Designing a minibinder against a Sphingomonadaceae Omp19 domain protein

How can a helical binder grip a surface where exposed hydrophobic side chains sit among charged ones? It must cover the nonpolar patches without leaving nearby charges and backbone groups stripped of water and unpaired. That is the problem posed by this site on an alkaline proteinase inhibitor/outer membrane lipoprotein Omp19 domain-containing protein from Sphingomonadaceae.

Target sequence: MMRVRYVAGILLALAATPAAARPASEIERYYLGRYVVKTEDSARTVCRAEIAWADDVGGEFVATGCGAVPAIAESARWFFDEDKGEVRFEDPLHKSRFRLRETDAGFIAILPDESRYWFENAPKPASKPARRARRRS

Starting 70-residue binder: SEQARRELERAAEAFRRYLERQYGQSTDPEEREYYANVMRQLEYYQGRGLGRLILKLIEHVLARDQRQNQ

Predicted structure:
């Protein structure tokens, strides 16, 4: 039993390494960061969120203090939908909960009820995003 | 890590047993389909080594069931 669990762990890591080791693409890296979630019209802070990438998961989403907005609070995954040019967010059962689009004024989250929230980058002295349209490989 | 993977396997096994109990005790076809779908999703995440999503799935289902506890 113990050896089976150890072997299963090793085999799962090896079998999943190509998929789990995939780094974020350039467009995915563009969205990574920490955000302050604000109401669209009054810009009042609602909560905080992080759009992240984890080697064993891919697109990971963490919402903190977002209980007033269940679609955001319950989301756990994200991916970039190239066909629509937007980021889509899902709960752990793959139910679509909201989407995020880039606009001239910033990133805006759009919920199924059409309510909207700014995802304002919470700048830290970490790094500046590389937004240039370099080579796509 | 090996230890984190072992602990996750233990949690996933306990969760699978919970799901099997809920499925077996339910007579509502929609409720049975819900738990069957959760079990399929758990198996999918386990097969791809998506440990953080397994934990999120557990939290999601248990929180929902707690809200619906009547």
């Amino acid at each position: 039993m113990m050896r089976v669990r150890y072997v299963a762990g090793i085999l799962l890591a090896l079998a999943a390494t190509p998929a789990a080791a995939r780094p974020a693409s350039e467009i995915e890296r563009y969205y990574l960061g920490r955000y302050v979630v604000k109401t669209e019209d009054s810009a009042r802070t609602v909560c905080r969120a992080e759009i992240a990438w984890a080697d064993d998961v891919g697109g990971e989403f963490v919402a903190t203090g977002c209980g007033a907005v269940p679609a955001i609070a319950e989301s756990a995954r994200w991916f970039f939908d190239e066909d629509k040019g937007e980021v889509r967010f899902e709960d752990p059962l793959h139910k679509s909960r909201f989407r995020l689009r880039e606009t001239d004024a910033g990133f805006i989250a759009i919920l199924p009820d059409e309510s909207r929230y700014w995802f304002e980058n919470a700048p830290k002295p970490a790094s500046k995003p590389a937004r240039r349209a370099r080579r796509r490989s | 890590s090996e230890q984190a993977r072992r602990e996750l396997e233990r949690a996933a096994e306990a969760f699978r047993r919970y799901l099997e109990r809920q499925y077996g005790q339910s007579t509502d076809p929609e409720e049975r389909e819900y738990y069957a779908n959760v079990m399929r999703q758990l198996e999918y995440y386990q097969g791809r080594g998506l440990g953080r999503l397994i934990l999120k799935l557990i939290e999601h289902v248990l929180a929902r069931d707690q809200r619906q506890n009547q």

All structures and effects here come from comparing computed models, and none is measured. Each variant is made from the best design so far and judged against it, and its replacements are dropped unless stated otherwise. Residues belong to the binder unless identified as the target's.

1. Problem. Arg6 in helix 1 has no steady target contact, loop residue Leu50 rests on target Val57, and Lys56 in helix 3 rests on target Ala76. Is the Arg6Lys/Leu50Pro/Lys56Met variant predicted to be a stronger binder or a weaker one? Solution. A weaker one. The model cannot place it reliably on the target. Proline may strain the loop and methionine removes a charge, but the effects cannot be separated.

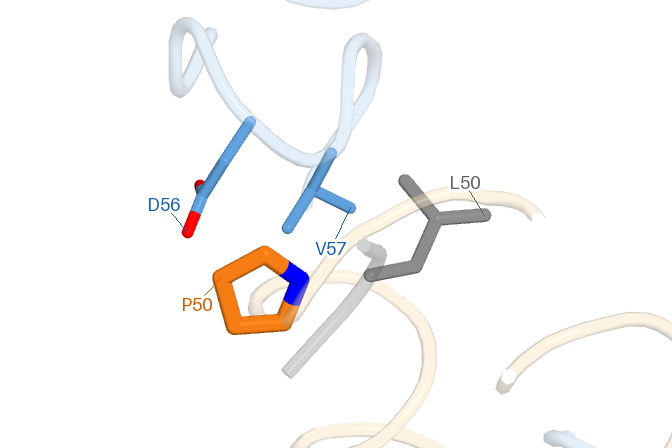
Leu50Pro overlaid on the earlier pose near target Asp56 and Val57, with the old side chain gray, the new one orange and target residues blue. Throughout, dashed lines are the polar contacts of just the one model drawn; the text counts only contacts that most of the models share.

2. Problem. Glu2, at the start of helix 1, makes no lasting contact with the target. Comment on whether Glu2Ser favours or disfavours predicted binding. Solution. It does neither. This variant's pose is also uncertain, so the tie says little beyond suggesting that the glutamate is dispensable.

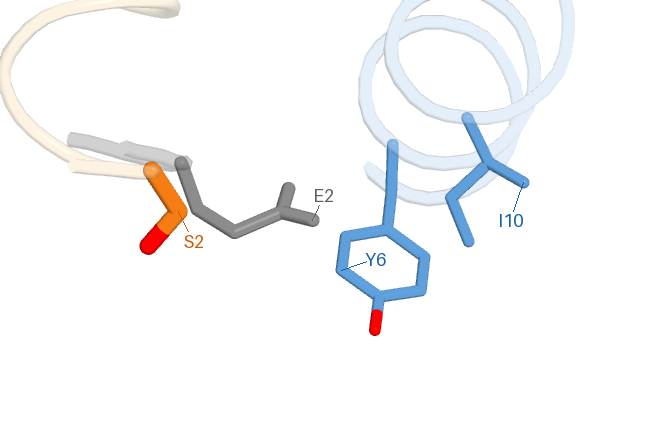
Glu2Ser overlaid on the earlier pose, with target Tyr6 and Ile10.

3. Problem. His60 in helix 3 lies against the target loop of Asp91, Pro92 and Leu93. Were the binder to carry His60Ala, how would it fare in the model? Solution. Likely worse than the best design so far. No dependable pose emerges. A methyl group probably cannot cover the loop as the imidazole ring does.

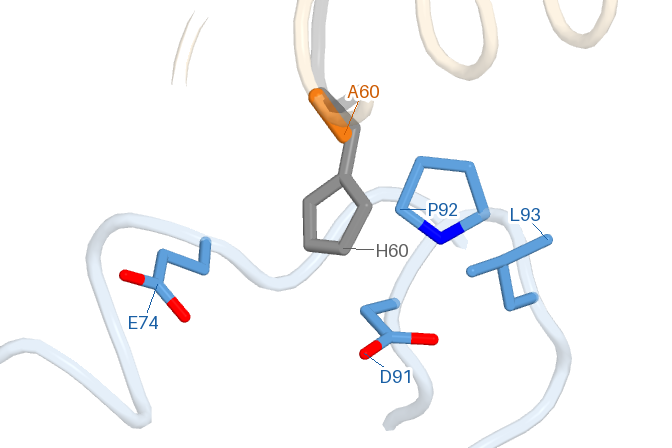
His60Ala overlaid on the earlier pose, with target Glu74, Asp91, Pro92 and Leu93.

4. Problem. Consider His60 again, with its ring against target Asp91, Pro92 and Leu93. How does His60Trp look for predicted binding? Solution. Poor; binding deteriorates, and the placement is again uncertain. Since both a smaller and a larger side chain lose ground, the site seems to suit histidine's intermediate size, and perhaps its polarity beside the aspartate.

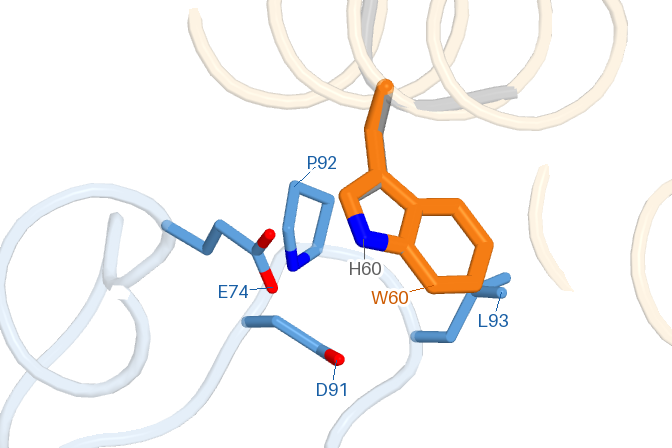
His60Trp overlaid on the earlier pose, with target Glu74, Asp91, Pro92 and Leu93.

5. Problem. Tyr45 in helix 2 hydrogen-bonds to the backbone of target Pro92. Which direction does predicted affinity move with Tyr45Phe? Solution. Downward. The model settles on no clear pose. Phenylalanine keeps the ring but lacks the hydroxyl, so the missing hydrogen bond is the likely cause.

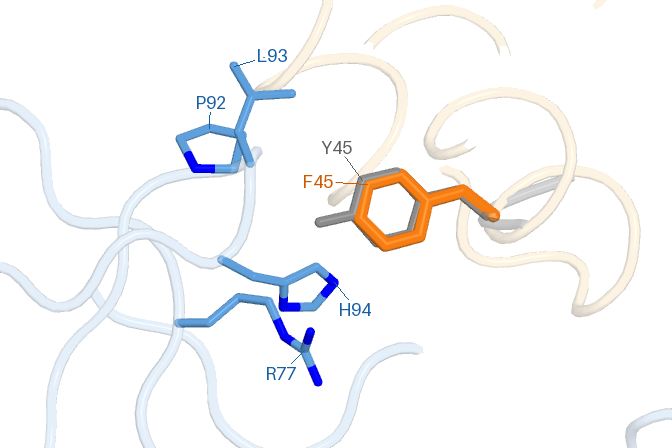
Tyr45Phe overlaid on the earlier pose, with target Arg77, Pro92, Leu93 and His94.

6. Problem. Leu50, in the loop between helices 2 and 3, leans on target Val57. Hypothetically, would Leu50Ala make the modelled binding worse or better? Solution. Far better. Ala50 still touches target Val57, but the binder shifts, and Arg48 gains hydrogen bonds to the backbone of target Ala19 and Asp56. The smaller side chain probably lets this end of the binder settle into a better position. This variant becomes the best design so far.

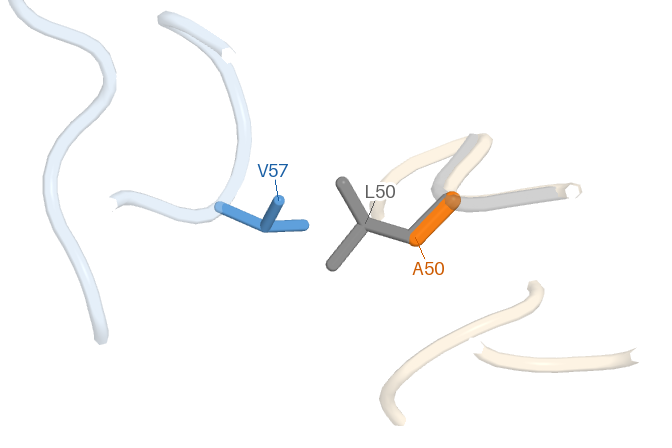
Leu50Ala beside target Val57, with the old binder overlaid on the new pose.

7. Problem. Tyr34 in helix 2 sits against target Leu93. Is the Tyr34Phe variant expected to bind more strongly or more weakly? Solution. Neither; it is predicted to bind equivalently. Phe34 keeps the contact with target Leu93. Here, unlike at position 45, the ring appears to suffice without its hydroxyl.

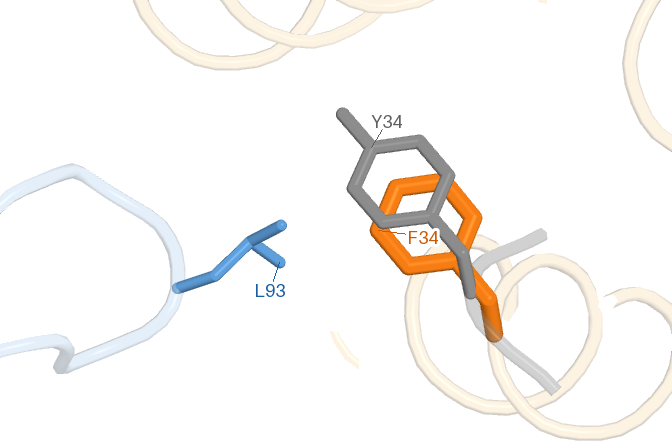
Tyr34Phe beside target Leu93.

8. Problem. Tyr23 in helix 1 has no steady target contact. In helix 2, Asn37 grazes target Leu93, while Arg48 hydrogen-bonds to the backbone of target Ala19 and Asp56 and lies on target Val57. Does Tyr23Phe/Asn37Phe/Arg48Glu favour or disfavour predicted binding? Solution. It strongly disfavours binding. The pose shifts and Phe37 packs against target Leu93, but neither Phe23 nor Glu48 holds a contact. Glutamate cannot donate arginine's hydrogen bonds and may be repelled by target Asp56, making it the leading suspect, though it is not tested alone.

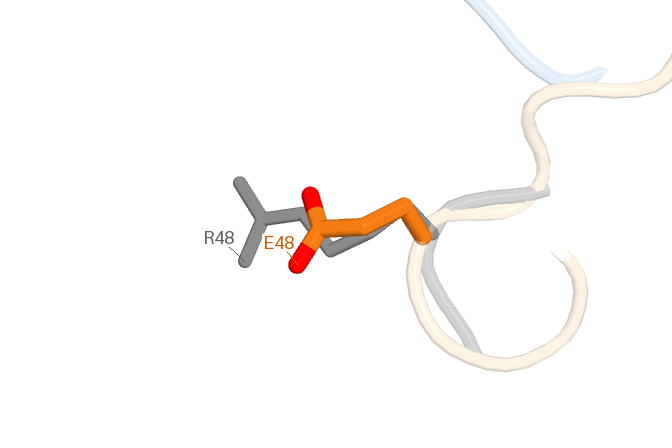
Arg48Glu, with no target residue close enough to draw.

9. Problem. Arg40 lies in helix 2 and has no regular partner on the target. With Arg40His, how would the binder fare in the model? Solution. Likely on par with the best design so far. His40 finds no partner either, which probably explains the indifference.

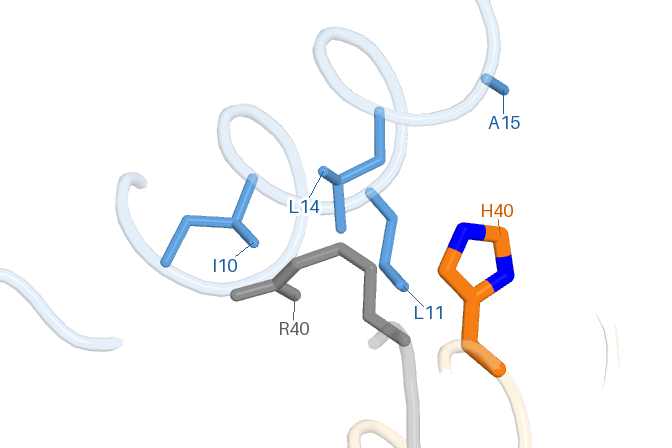
Arg40His, with target Ile10, Leu11, Leu14 and Ala15.

10. Problem. Arg21 in helix 1, Gly49 in the loop and Gly51 at the start of helix 3 all lack steady target contacts. How does Arg21Glu/Gly49Arg/Gly51Ala look for predicted binding? Solution. Promising: binding improves. None of the new side chains engages the target steadily, so contacts do not explain the gain. Replacing flexible glycines may stiffen the loop and helix, but no single replacement can be credited. All three are carried forward.

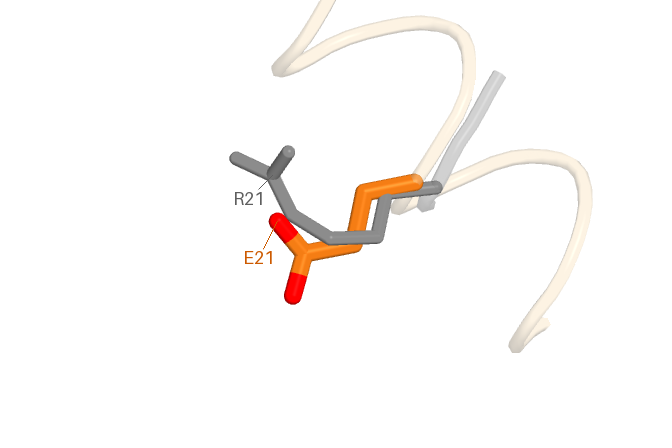
Arg21Glu, with no target residue close enough to draw.

11. Problem. Ser26, in the loop after helix 1, makes no consistent target contact. Which way does predicted affinity move with Ser26Thr? Solution. Nowhere; it stays about level. Thr26 also remains off the interface, where an extra methyl group presumably matters little.

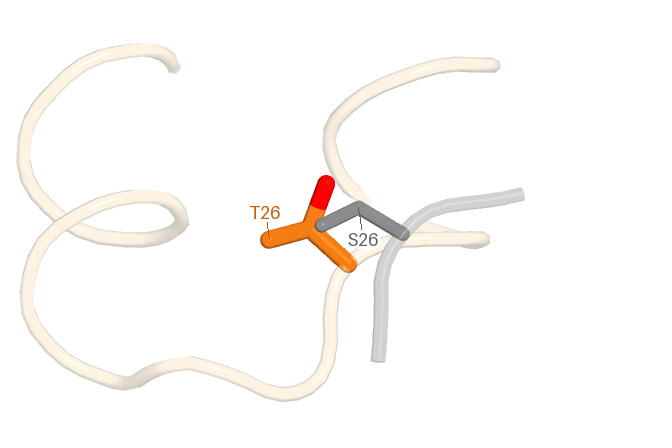
Ser26Thr, with no target residue close enough to draw.

12. Problem. Tyr45 hydrogen-bonds to the backbone of target Pro92, Arg48 lies against target Asp56 and Val57, and Ala50 touches target Val57. Would Tyr45Val/Arg48Val/Ala50Leu make the modelled binding worse or better? Solution. Far worse, with no trustworthy pose. The valines remove hydrogen-bond donors and suit a helix poorly, while leucine undoes the gain from variant 6. Each could contribute.

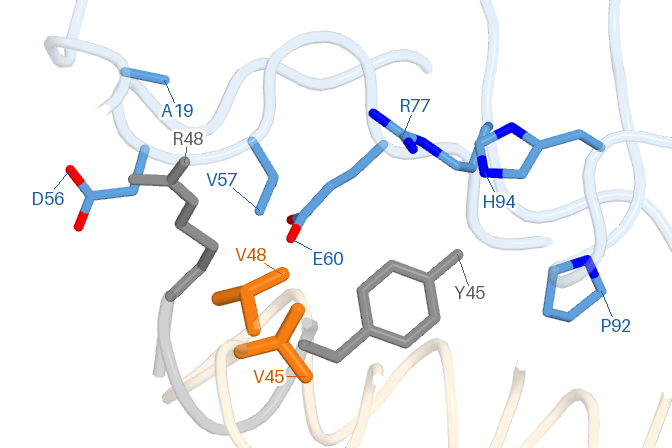
Arg48Val and Tyr45Val overlaid on the earlier pose, with target residues including Ala19, Asp56, Val57 and Pro92.

13. Problem. Gln41 in helix 2 touches target Leu93 and hydrogen-bonds to target His94. In helix 3, Leu53 nestles among target Val57, Glu60, Ala76 and Arg77, while Lys56 meets target Ala76 and hydrogen-bonds to the backbone of target Ala73. Is Gln41Met/Leu53Arg/Lys56Gln predicted to give a stronger binder or a weaker one? Solution. A much weaker one. In a shifted pose, Met41 rests on target Leu93 and His94, Gln56 moves to target Pro92, and Tyr45 gains a hydrogen bond to target His94. Arg53 keeps target Val57 and bonds to the backbone of target Gly59, but comes close to target Arg77. Arg48, Ala50 and Arg52 lose contacts with target Asp56, Val57 and Val62, respectively. Repulsion between the arginines is a plausible cause, though not an isolated one.

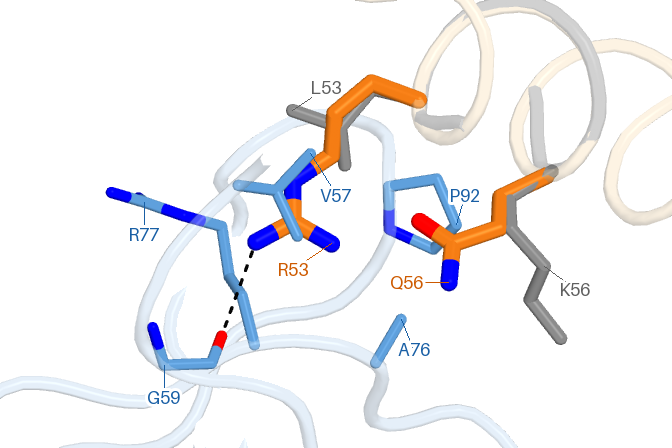
Leu53Arg and Lys56Gln, with target Val57, Gly59, Ala76, Arg77 and Pro92.

14. Problem. Val38 in helix 2 presses against target Leu93. Comment on whether Val38Ala favours or disfavours predicted binding. Solution. It favours binding. Ala38 only brushes target Leu93, but Asn37 now hydrogen-bonds to that residue's backbone. Arg49 reaches target Pro18, and Ala50 trades target Val57 for Asp56. Gln41 loses its bond to target His94, and Arg48 its packing against target Asp56. Alanine may let the helix sit closer, and it is also a better helix former than valine. The replacement is kept.

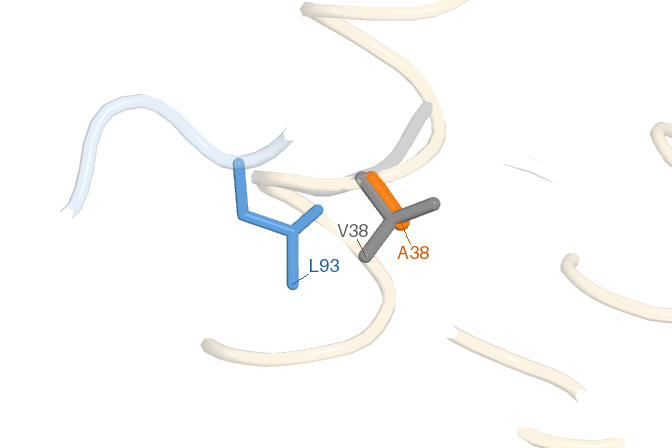
Val38Ala beside target Leu93.

15. Problem. Loop residue Ala50 now rests against target Asp56. Were the binder to carry Ala50Arg, how would it fare in the model? Solution. Likely far worse than the best design so far. Arg50 packs on target Val57 and forms a salt bridge with target Glu60, but the binder shifts. Gln41 regains its bond to target His94, and Arg52 and Leu53 pick up target Val62 and Glu60. However, Asn37 and Arg48 lose their bonds to the backbone of target Leu93 and Ala19, and Arg49 leaves target Pro18. As with leucine, bulk here seems to force a poorer fit, which even a salt bridge does not repay.

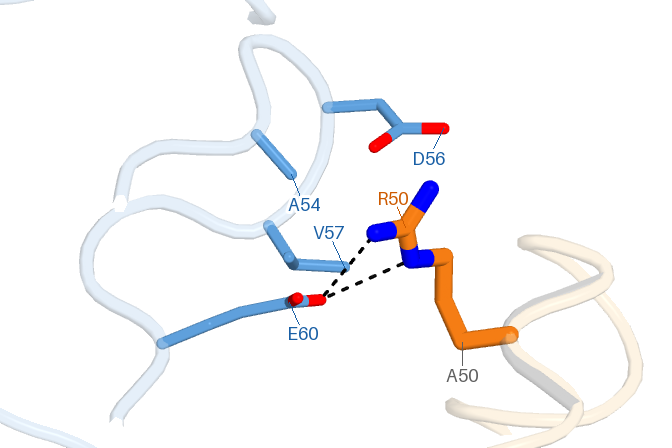
Ala50Arg, with target Ala54, Asp56, Val57 and Glu60.

16. Problem. Ala38 lightly touches target Leu93, Arg49 rests on target Pro18, and Leu53 lies against target Val57 and Arg77. How does Ala38Lys/Arg49Glu/Leu53Lys look for predicted binding? Solution. Very poor; binding deteriorates sharply, and the model finds no reliable placement. Lys38 may crowd target Leu93, Glu49 brings negative charge toward an acidic region, and Lys53 may repel target Arg77, echoing variant 13. Their shares of the loss are unknown.

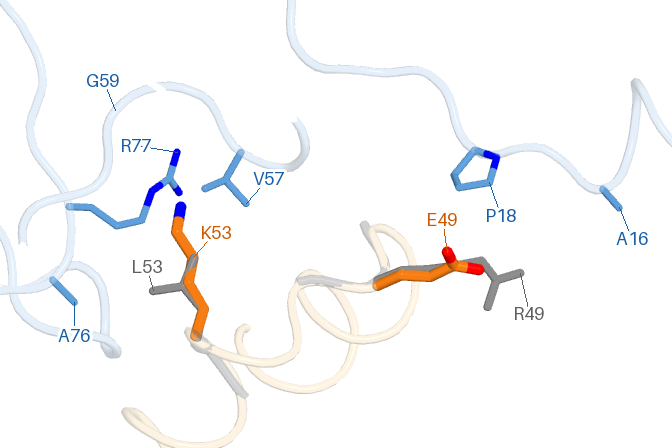
Leu53Lys and Arg49Glu overlaid on the earlier pose, with target residues including Pro18, Val57, Ala76 and Arg77.

17. Problem. Arg48 hydrogen-bonds to the backbone of target Ala19 and Asp56 and lies on target Val57. Arg49 touches target Pro18, and Val61 in helix 3 touches target Leu93. Which direction does predicted affinity move with Arg48Leu/Arg49Pro/Val61Ile? Solution. Steeply downward. The pose shifts, Leu48 has no lasting contact, and Pro49 only skims target Asp56 and Val57. Ile61 stays on target Leu93, while Lys56 loses its hydrogen bond to the backbone of target Phe61. Losing the arginines and constraining the loop seem likelier causes than the conservative isoleucine, although none is tested separately.

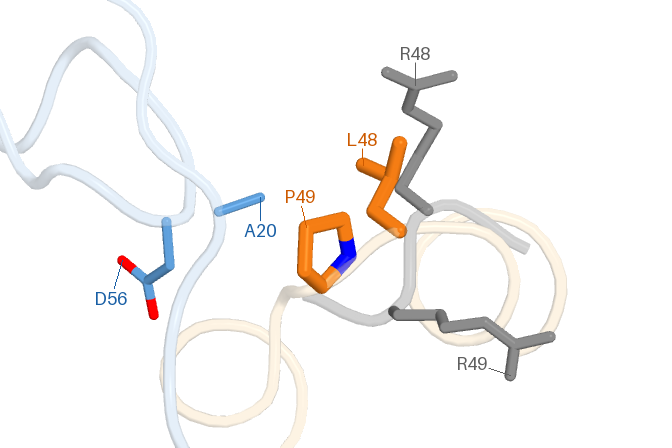
Arg48Leu and Arg49Pro, with target Ala20 and Asp56.

The best design overall is variant 14, which carries Arg21Glu/Val38Ala/Gly49Arg/Leu50Ala/Gly51Ala. It is predicted to bind far better than the starting design, and its interface is modelled with confidence.

Final sequence: SEQARRELERAAEAFRRYLEEQYGQSTDPEEREYYANAMRQLEYYQGRRAARLILKLIEHVLARDQRQNQ

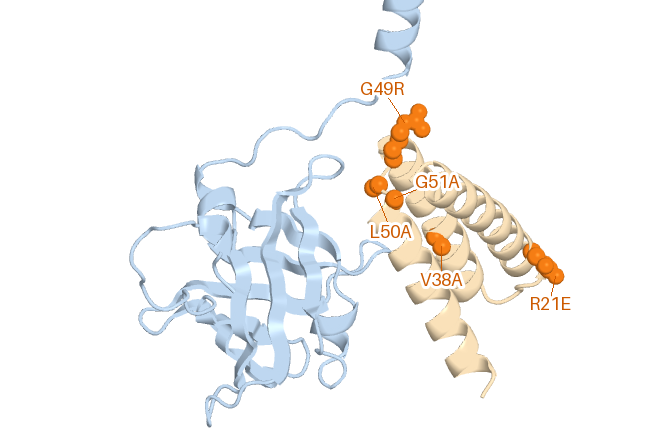
The final complex, with the target pale blue, the binder pale orange and side chains that differ from the start as orange spheres.

What, then, does this target want from a binder? The predictions favour enclosing the target's Pro92 and Leu93 with Tyr34, Gln41, Tyr45, Leu57, His60 and Val61, while Asn37 bonds to the loop's backbone. Position 45 appears to need its hydroxyl and position 60 a ring of histidine's size, whereas either tyrosine or phenylalanine serves at 34.

Around the target's Asp56, Val57 and Glu60, the preferred design has Arg48 donating hydrogen bonds to the target backbone, Arg52 pairing with target Glu60, and nonpolar Leu53 against target Val57 and Arg77. Arg49 rests on target Pro18, and Lys56 bonds to the backbone of target Phe61. Every variant that removes Arg48 or puts a positive charge at 53 fares far worse, though always alongside other replacements, so these are cautions rather than firm rules.

The clearest preference is for a small side chain, alanine, at 50 and, to a lesser degree, at 38. The predictions argue against bulk at these positions, even when it offers extra packing or a salt bridge, probably because it keeps neighbouring residues from reaching the target's backbone.